# Fitting an antibody Fv to an HNH domain

An antibody at this site must cover nonpolar side chains that lie among charged groups and exposed backbone, and burying a polar group without giving it a partner is costly. The target is an HNH domain-containing protein from Pseudomonadota. All structures and binding outcomes here are computed predictions, not measurements.

Target sequence: MSQSFLPPDTPQFRRLWEAQEGLCALCGKPMPASRAEMDHATLWKKWRPTYDHIIALARGGPDHESNLQLAHALCNKRKGMG

Starting Fv: VH: QVQLQESGPGLVKPSETLSLTCTVSGFSMSLYLWHWVRQAPGKGLEWLGVIAEDGGTYYNTPFTSRLTISVDTSKNQFSLKLSSVTAADTAVYYCARGLRISLDHWGQGTLVTVSS VL: EIVLTQSPDFQSVTPKEKVTITCRASQSVYRDLHWYQQKPDQSPKLLIKHANRLQSGIPSRFSGSGSGTDFTLTINSLEAEDAATYYCQQGLLGEWTFGQGTKLEIK

This is the structural model for those sequences.
């Protein structure tokens, strides 16, 4: 069954999504594929998939897909806050 | 089937450069991070650094001044150079494939002894 | 640096018993915690990724649990072939670190 992603998906996003089976790389829980899966805009802002650099680019990490994973926006924010 | 094989001299003199190559077979290097990890005799695992196929590297902090990792995708190889070695650098050296964070394939390891 | 501390360092175990190994992180690593088995004179082998996901080909007697700072590897019915050193590993902030290892020996 194909998934509809919002914002518009890319081949890179789909590769990462499929490799992670739709699960957040940080917490291991499912990520919503589209805004329509969330009852409320605030929930979407919190739980939407976002890109996470394993080694931050600011620290000199490779600017390459092998250094990317997907995580919930909130999980990614908490990781960045330390 | 993915296979990794370390190769290089097993004996290196103090103050010289340790040099190893990892040959990757059975898979493209393009979607993975490629790691070097070492293990001193009787000790635990110590991460040295990574390289992506585009040549981007990141090194463990204690090694940033001595470590160079390089890649040759035309040969499906990546390499380690560790300069100014001492007896503390005697270890089994492993190359490994990183699928994001986890290291899902490892080479057999090669012992490098630093001795006069 | 995120330090991983395993407990115990060593355990003498009897076949068919349940064995539990713990790994504690100095700060939260979420579920970014992975377990490896290393038999004598062999390279490490990935057992469990992301705290609780069993790697393909690994026997179901192995399981993992935990999140945040406290993690557990469980062997539900130990077999003689499970005598090895076990390591936990994280890479959350782009710096891979390993626990000091837990050695299991058969009585």
């Amino acid at each position: 069954m194909s998934q509809s992603f919002l914002p518009p998906d890319t081949p890179q996003f789909r590769r990462l999504w499929e490799a992670q089976e739709g699960l957040c790389a940080l917490c291991g829980k499912p990520m919503p594929a589209s805004r329509a899966e969330m009852d409320h805009a605030t929930l979407w802002k919190k739980w939407r998939p976002t890109y996470d650099h394993i080694i931050a680019l600011a620290r000199g990490g490779p600017d390459h897909e092998s250094n990317l994973q997907l995580a919930h926006a909130l999980c990614n924010k908490r990781k960045g806050m330390g | 089937q993915v296979q990794l094989q370390e190769s290089g001299p097993g004996l290196v003199k103090p103050s010289e450069t340790l040099s190893l190559t990892c040959t990757v077979s059975g898979f493209s290097m393009s979607l993975y991070l490629w790691h070097w990890v070492r293990q001193a005799p009787g000790k635990g695992l110590e991460w040295l650094g990574v390289i992506a196929e585009d040549g981007g590297t990141y090194y463990n902090t204690p090694f940033t001044s001595r470590l160079t990792i390089s890649v040759d995708t035309s040969k499906n190889q990546f390499s380690l150079k560790l300069s100014s070695v001492t007896a503390a650098d005697t270890a089994v050296y492993y190359c490994a494939r990183g699928l994001r964070i986890s290291l899902d394939h490892w080479g057999q390891g090669t012992l490098v002894t630093v001795s006069s | 640096e995120i330090v991983l501390t395993q407990s115990p360092d060593f355990q003498s175990v009897t076949p068919k018993e349940k064995v539990t190994i713990t790994c504690r992180a100095s700060q939260s690593v979420y579920r970014d915690l992975h377990w490896y088995q290393q038999k004598p004179d062999q390279s490490p082998k990935l057992l469990i990724k992301h705290a609780n996901r069993l790697q393909s080909g690994i026997p179901s007697r192995f399981s993992g649990s935990g999140s945040g700072t406290d993690f557990t590897l469980t062997i539900n019915s130990l077999e003689a072939e499970d005598a090895a050193t076990y390591y936990c590993q994280q890479g959350l902030l782009g710096e891979w670190t390993f626990g000091q290892g837990t050695k299991l020996e058969i009585k």

Numbering runs sequentially along each chain. Binder residues are marked VH or VL, and each step mutates the incumbent, the best design so far.

## The CDR loops across the site

What happens to binding if VH R100L and VL R31V are introduced? Predicted binding increases, and this variant becomes the incumbent. In CDR-H3, VH Arg100 touches target Ile54 and hydrogen-bonds to the target Leu68 backbone; leucine instead rests against target Gln20 and Gln69. In CDR-L1, VL Val31 keeps the backbone hydrogen bond to target Leu26 and the contact with Cys27, and adds Gly28. Compact, uncharged side chains may be cheaper to bury here, though neither mutation is tested alone.

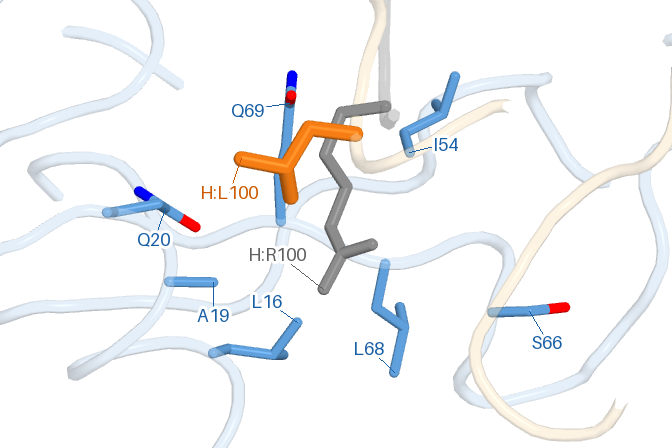
VH R100L, with the old side chain gray, the new one orange, and target residues including Gln20, Ile54 and Gln69 blue. In every panel, a dashed line is a polar contact in that particular model; the text follows the consensus of the predictions, so the two can differ.

Would the VH Y32K and L33Q variant be a stronger or a weaker candidate? Much weaker, the prediction says. In the incumbent's CDR-H1, VH Leu33 lies against target Ser66, which VH Tyr32 only grazes. The variant cannot be placed reliably, so blaming the loss of hydrophobic support is conjecture.

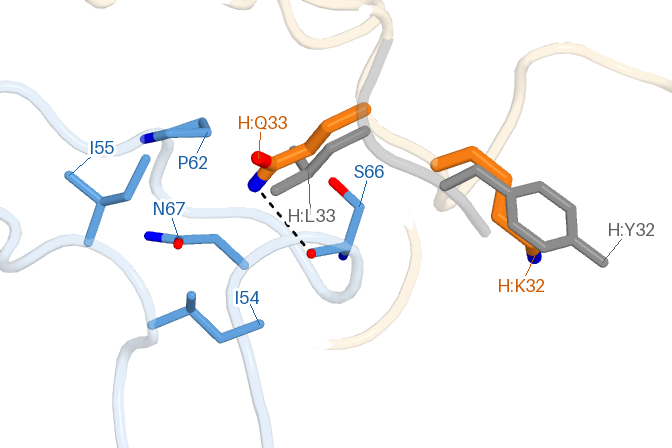
VH Y32K and L33Q beside target Ile54, Ser66 and Asn67.

Should VL Y30F and R53W go into affinity maturation? They are optional: predicted binding is about the same, and the incumbent stays. VL Phe30 keeps target Leu26 and adds Arg78 and Lys79. In CDR-L2, VL Trp53 lies against target Gln20 and Glu21 but lacks arginine's salt bridge to Glu21. Added packing may offset the lost charge pair.

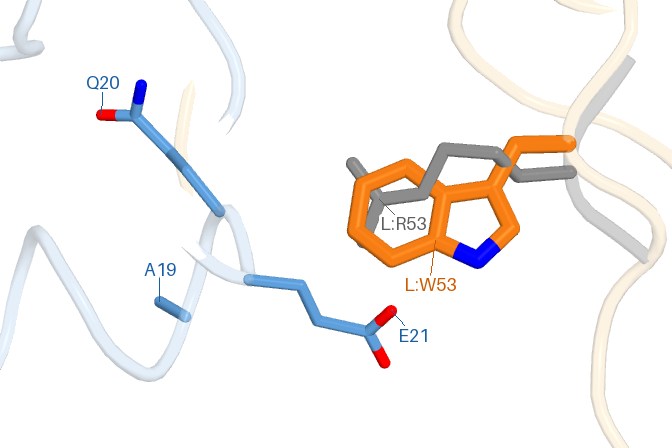
VL R53W beside target Ala19, Gln20 and Glu21.

How do VH L100F and VL V31L rate as modifications? They are predicted to harm binding and are dropped. VH Phe100 adds target Leu16 and Ala19 to its contacts, but VL Leu31 loses target Gly28, and neighboring VL Tyr30 leaves target Leu26. The extra bulk may shift the Fv, improving one patch at another's expense.

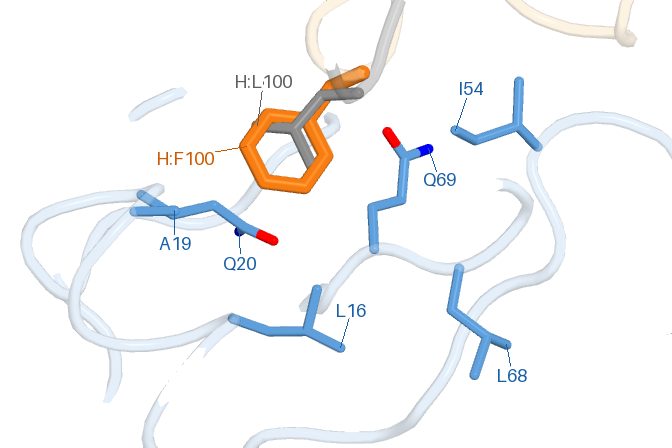
VH L100F among target Leu16, Ala19, Gln20 and Gln69.

## CDR-H2 and the light-chain loops

Does VH D54S affect how the Fv binds? It seems to: predicted binding improves greatly, giving a new incumbent. Aspartate and serine at this CDR-H2 position both touch target His64, so contacts do not explain the gain. Removing a negative charge beside VH Glu53 and near target Asp63 may relieve repulsion.

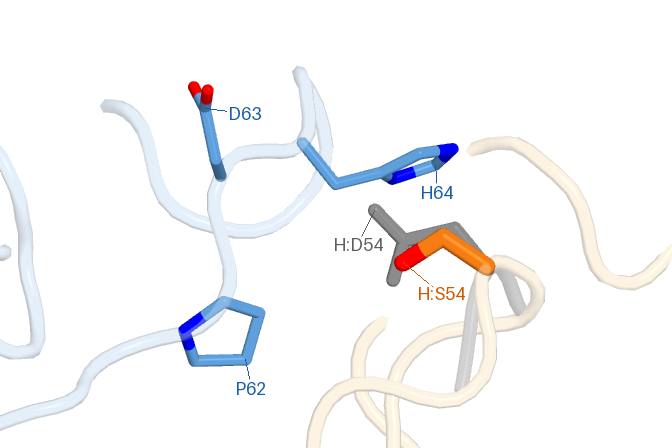
VH D54S beside target Pro62, Asp63 and His64.

What becomes of binding with VL R53N and W96M? It falls sharply in the model, and the incumbent stands. VL Arg53 forms a salt bridge with target Glu21 and a hydrogen bond to the target Ala19 backbone, while VL Trp96 in CDR-L3 covers target Ile54 and Ile55. The variant has no trustworthy pose, but asparagine lacks arginine's reach and charge, and methionine lacks tryptophan's broad face.

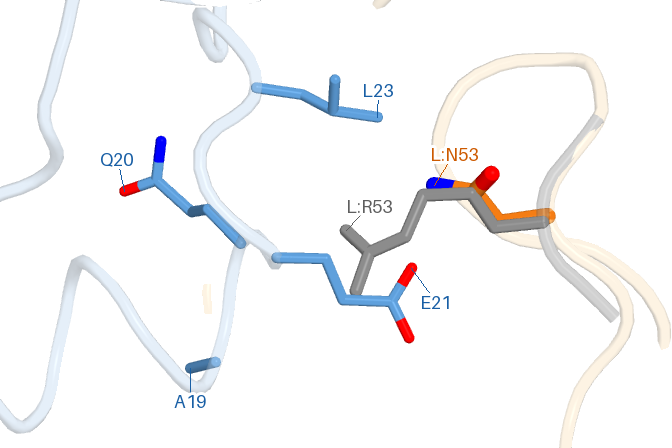
VL R53N beside target Ala19, Glu21 and Leu23.

Would VH L100G with VL V31R make a stronger or a weaker candidate? Far weaker, by prediction. VH Gly100 gives up target Ala19, Gln20 and Gln69 and only brushes Ile54. VL Arg31 gains a hydrogen bond to the target Cys27 backbone but loses Gly28, and VL Arg53 loses its bond to target Ala19. The new bond apparently cannot repay these losses.

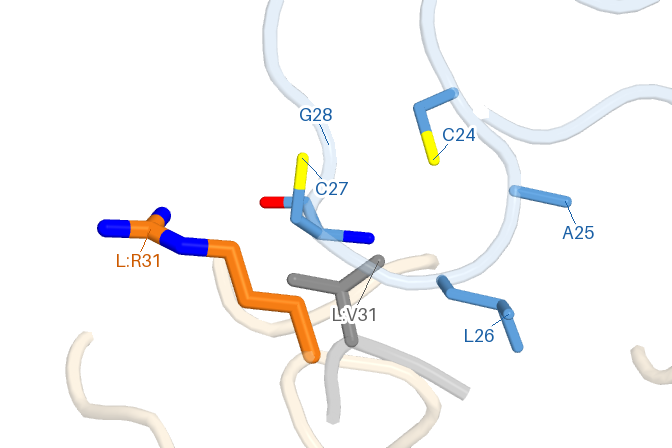
VL V31R beside target Leu26, Cys27 and Gly28.

## CDR-H1, CDR-L1 and their neighbors

Do VH Y32N and VL Y30P belong in affinity maturation? No; they are predicted to undermine binding severely. Their own contacts explain little, since VH position 32 still grazes target Ser66 and VL position 30 still meets target Leu26. Elsewhere, VH Glu53 loses target His64 and VH Leu100 loses target Ala19. One or both tyrosines may support loop shape.

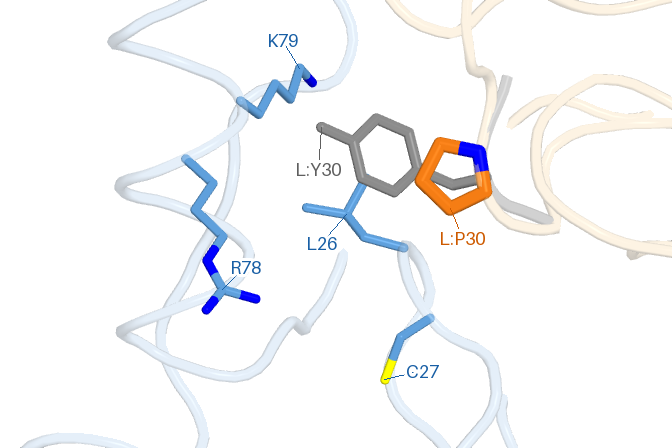
VL Y30P beside target Leu26, Arg78 and Lys79.

How should VH L31G and E53G be rated? Very harmful to predicted binding. VH Leu31 rests on target Arg15, whereas glycine only skims target His64 and Ser66. VH Gly53 has no stable partner, and target His64 loses contact with both this position and VH Ala52. The glycines remove packing surface and probably loosen their loops.

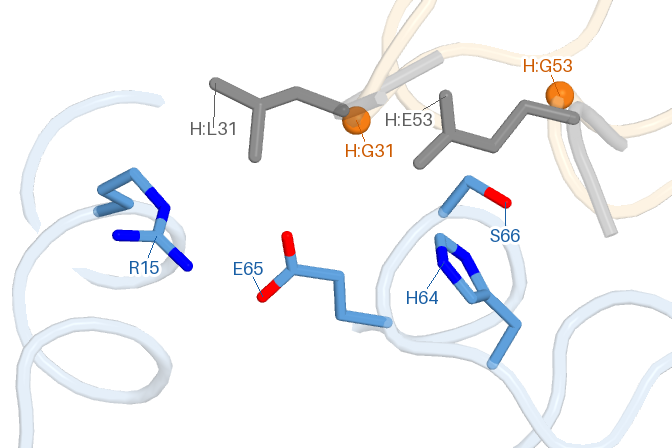
VH L31G and E53G near target Arg15, His64 and Ser66.

Do VH A52Y and T57V affect binding? They seem to: modelled binding weakens greatly. In CDR-H2, VH Ala52 fits against target Pro62 and His64, while VH Thr57 scarcely reaches target Gly60 and Pro62. Tyrosine may be too large for alanine's space, but no dependable pose is available to check.

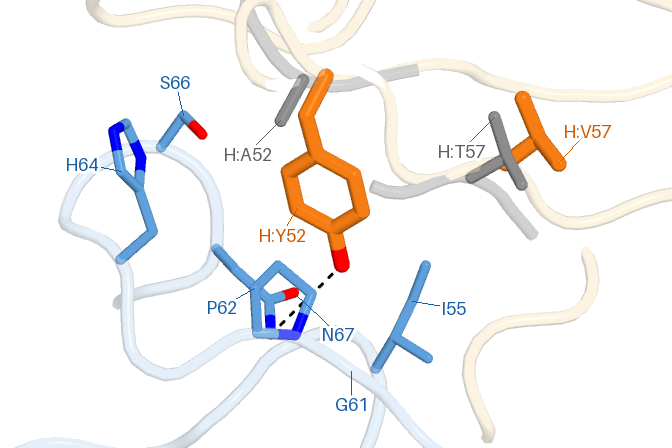
VH A52Y and T57V near target Ile55, Pro62 and His64.

What happens if VL Y30G and V31R are introduced? Predicted binding decreases. VL Gly30 retains little of tyrosine's contact with target Leu26. VL Arg31 keeps target Cys27 but loses Gly28 and the backbone bond to Leu26. Arginine makes that bond in earlier variants, so a more flexible glycine neighbor may explain its loss.

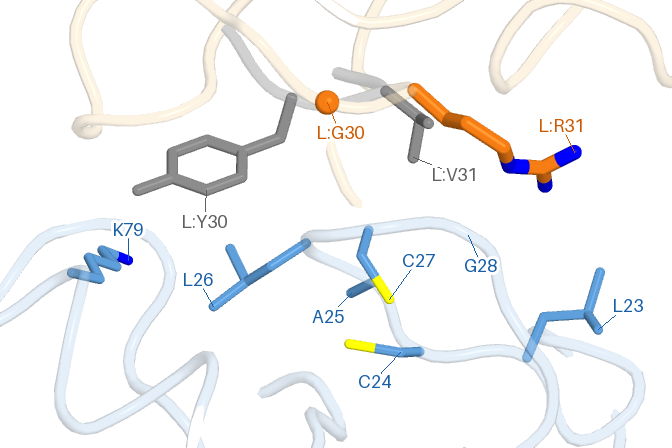
VL Y30G and V31R along target Leu26, Cys27 and Gly28.

## Around target Glu21, Arg59 and His64

Is the VL R53Y and L93R variant a stronger or a weaker candidate? It is expected to be much weaker, so the VH D54S variant remains the incumbent. VL Tyr53 meets target Leu23 in place of Ala19, Gln20 and Glu21. In CDR-L3, VL Arg93 replaces leucine's glancing contacts with hydrogen bonds to target Arg59 and the Lys79 backbone. These may not compensate for the lost salt bridge, especially with a new positive charge beside basic residues.

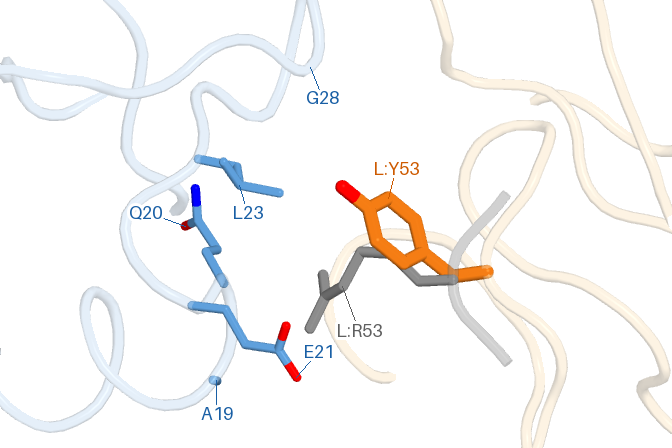
VL R53Y beside target Ala19, Glu21 and Leu23.

Should VH E53S and S54D go into affinity maturation? Yes; they raise predicted binding and are carried forward. VH Ser53 hydrogen-bonds to target His64, which the incumbent's glutamate only leans on, and VH position 54 keeps its His64 contact. Aspartate's return suggests that the earlier difficulty lies in having two adjacent acids: either pairing of serine with an acid fares better.

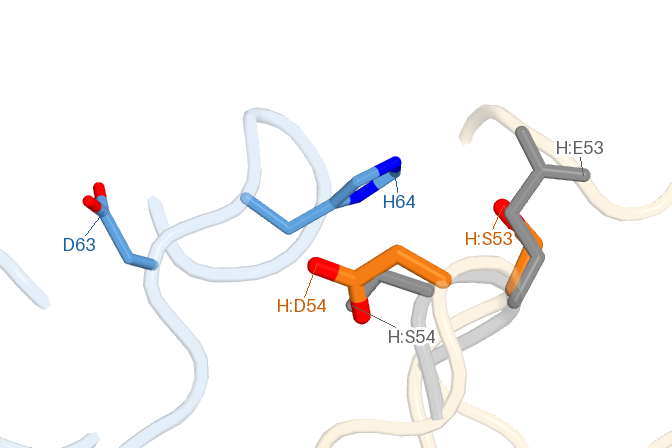
VH E53S and S54D beside target Asp63 and His64.

How do VL L93I and W96A rate? Very harmful, the model predicts. VL Ala96 no longer reaches target Ile54 and Ile55, and VL Ile93 touches target Arg59 without leucine's backbone hydrogen bond. Uncovering the isoleucines is a plausible cause, since both variants lacking this tryptophan fare badly, although each carries another mutation.

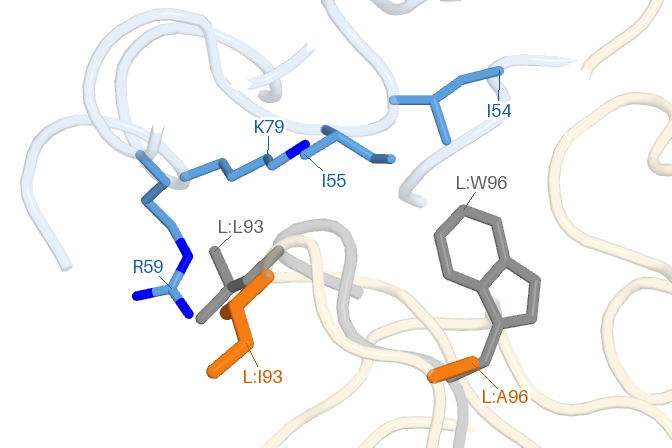
VL L93I and W96A near target Ile54, Ile55 and Arg59.

## Around target Leu26 and Ile54

Do VH T57A and VL Y30W affect binding? They seem to: predicted binding improves, and both enter the incumbent. VL Trp30 keeps target Leu26 and extends to Cys27, Cys75 and Arg78, while VH Ala57, like threonine, hardly meets the target. The larger ring's coverage is the likelier explanation, though this step does not isolate it.

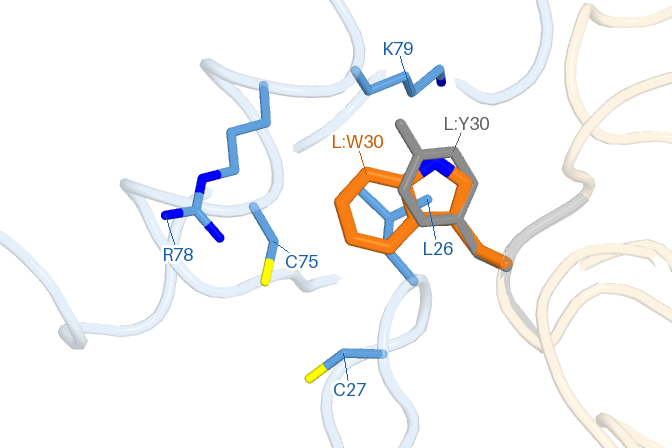
VL Y30W among target Leu26, Cys27, Cys75 and Arg78.

What happens to binding with VH I101L and VL R53I? It drops steeply in the prediction, and neither is kept. In CDR-H3, VH position 101 moves from target Ile54 to Leu26. VL Ile53 loses arginine's salt bridge and hydrogen bond and lands on target Gly28. VH Ser53 also loses its bond to target His64, suggesting that the whole Fv shifts.

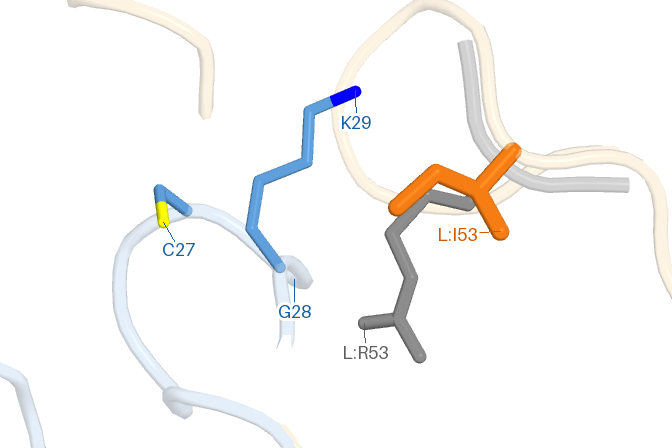
VL R53I near target Cys27, Gly28 and Lys29, with the old binder laid onto the new pose.

## The whole interface

The best design combines VH E53S, T57A and R100L with VL Y30W and R31V. Its interface is modelled with confidence, and its predicted binding is far better than the starting Fv's.

Final Fv: VH: QVQLQESGPGLVKPSETLSLTCTVSGFSMSLYLWHWVRQAPGKGLEWLGVIASDGGAYYNTPFTSRLTISVDTSKNQFSLKLSSVTAADTAVYYCARGLLISLDHWGQGTLVTVSS VL: EIVLTQSPDFQSVTPKEKVTITCRASQSVWVDLHWYQQKPDQSPKLLIKHANRLQSGIPSRFSGSGSGTDFTLTINSLEAEDAATYYCQQGLLGEWTFGQGTKLEIK

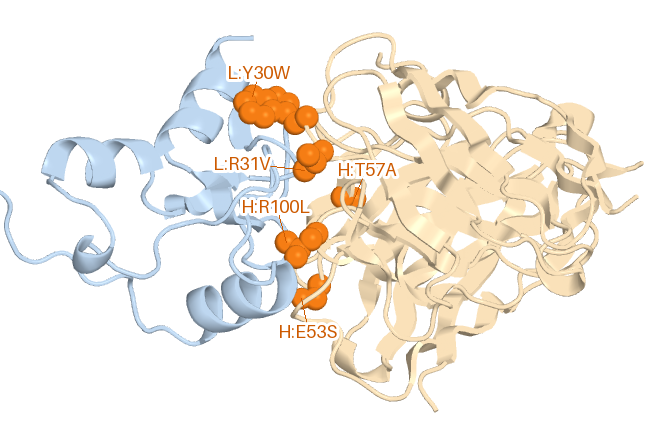
The final complex, with the target pale blue, the binder pale orange and side chains that differ from the start as orange spheres.

The predictions favor nonpolar cover for target Ile54 and Ile55, supplied by VL Trp96, VH Ile101 and VH Tyr58. Near target Leu26 and Cys27, they favor a broad aromatic at VL 30 and a compact valine at VL 31, with its backbone hydrogen bond intact. A medium-sized leucine at VH 100 suits target Ala19, Gln20 and Gln69, while VH Leu31 and Leu33 meet target Arg15 and Ser66.

Around target His64, the preferred arrangement is a small VH Ala52, a hydrogen-bonding VH Ser53 and a single acid at VH 54. Salt bridges join VL Arg53 to target Glu21 and VL Glu95 to target Arg59. Among variants replacing VL Arg53, only the one with tryptophan holds level.

The predictions disfavor glycine at packing positions, extra bulk at VH 52 or 100, adjacent acids in CDR-H2, and loss of VH Tyr32 or VL Trp96. Most of these preferences come from paired mutations, so they are firmer for the combinations than for any single residue.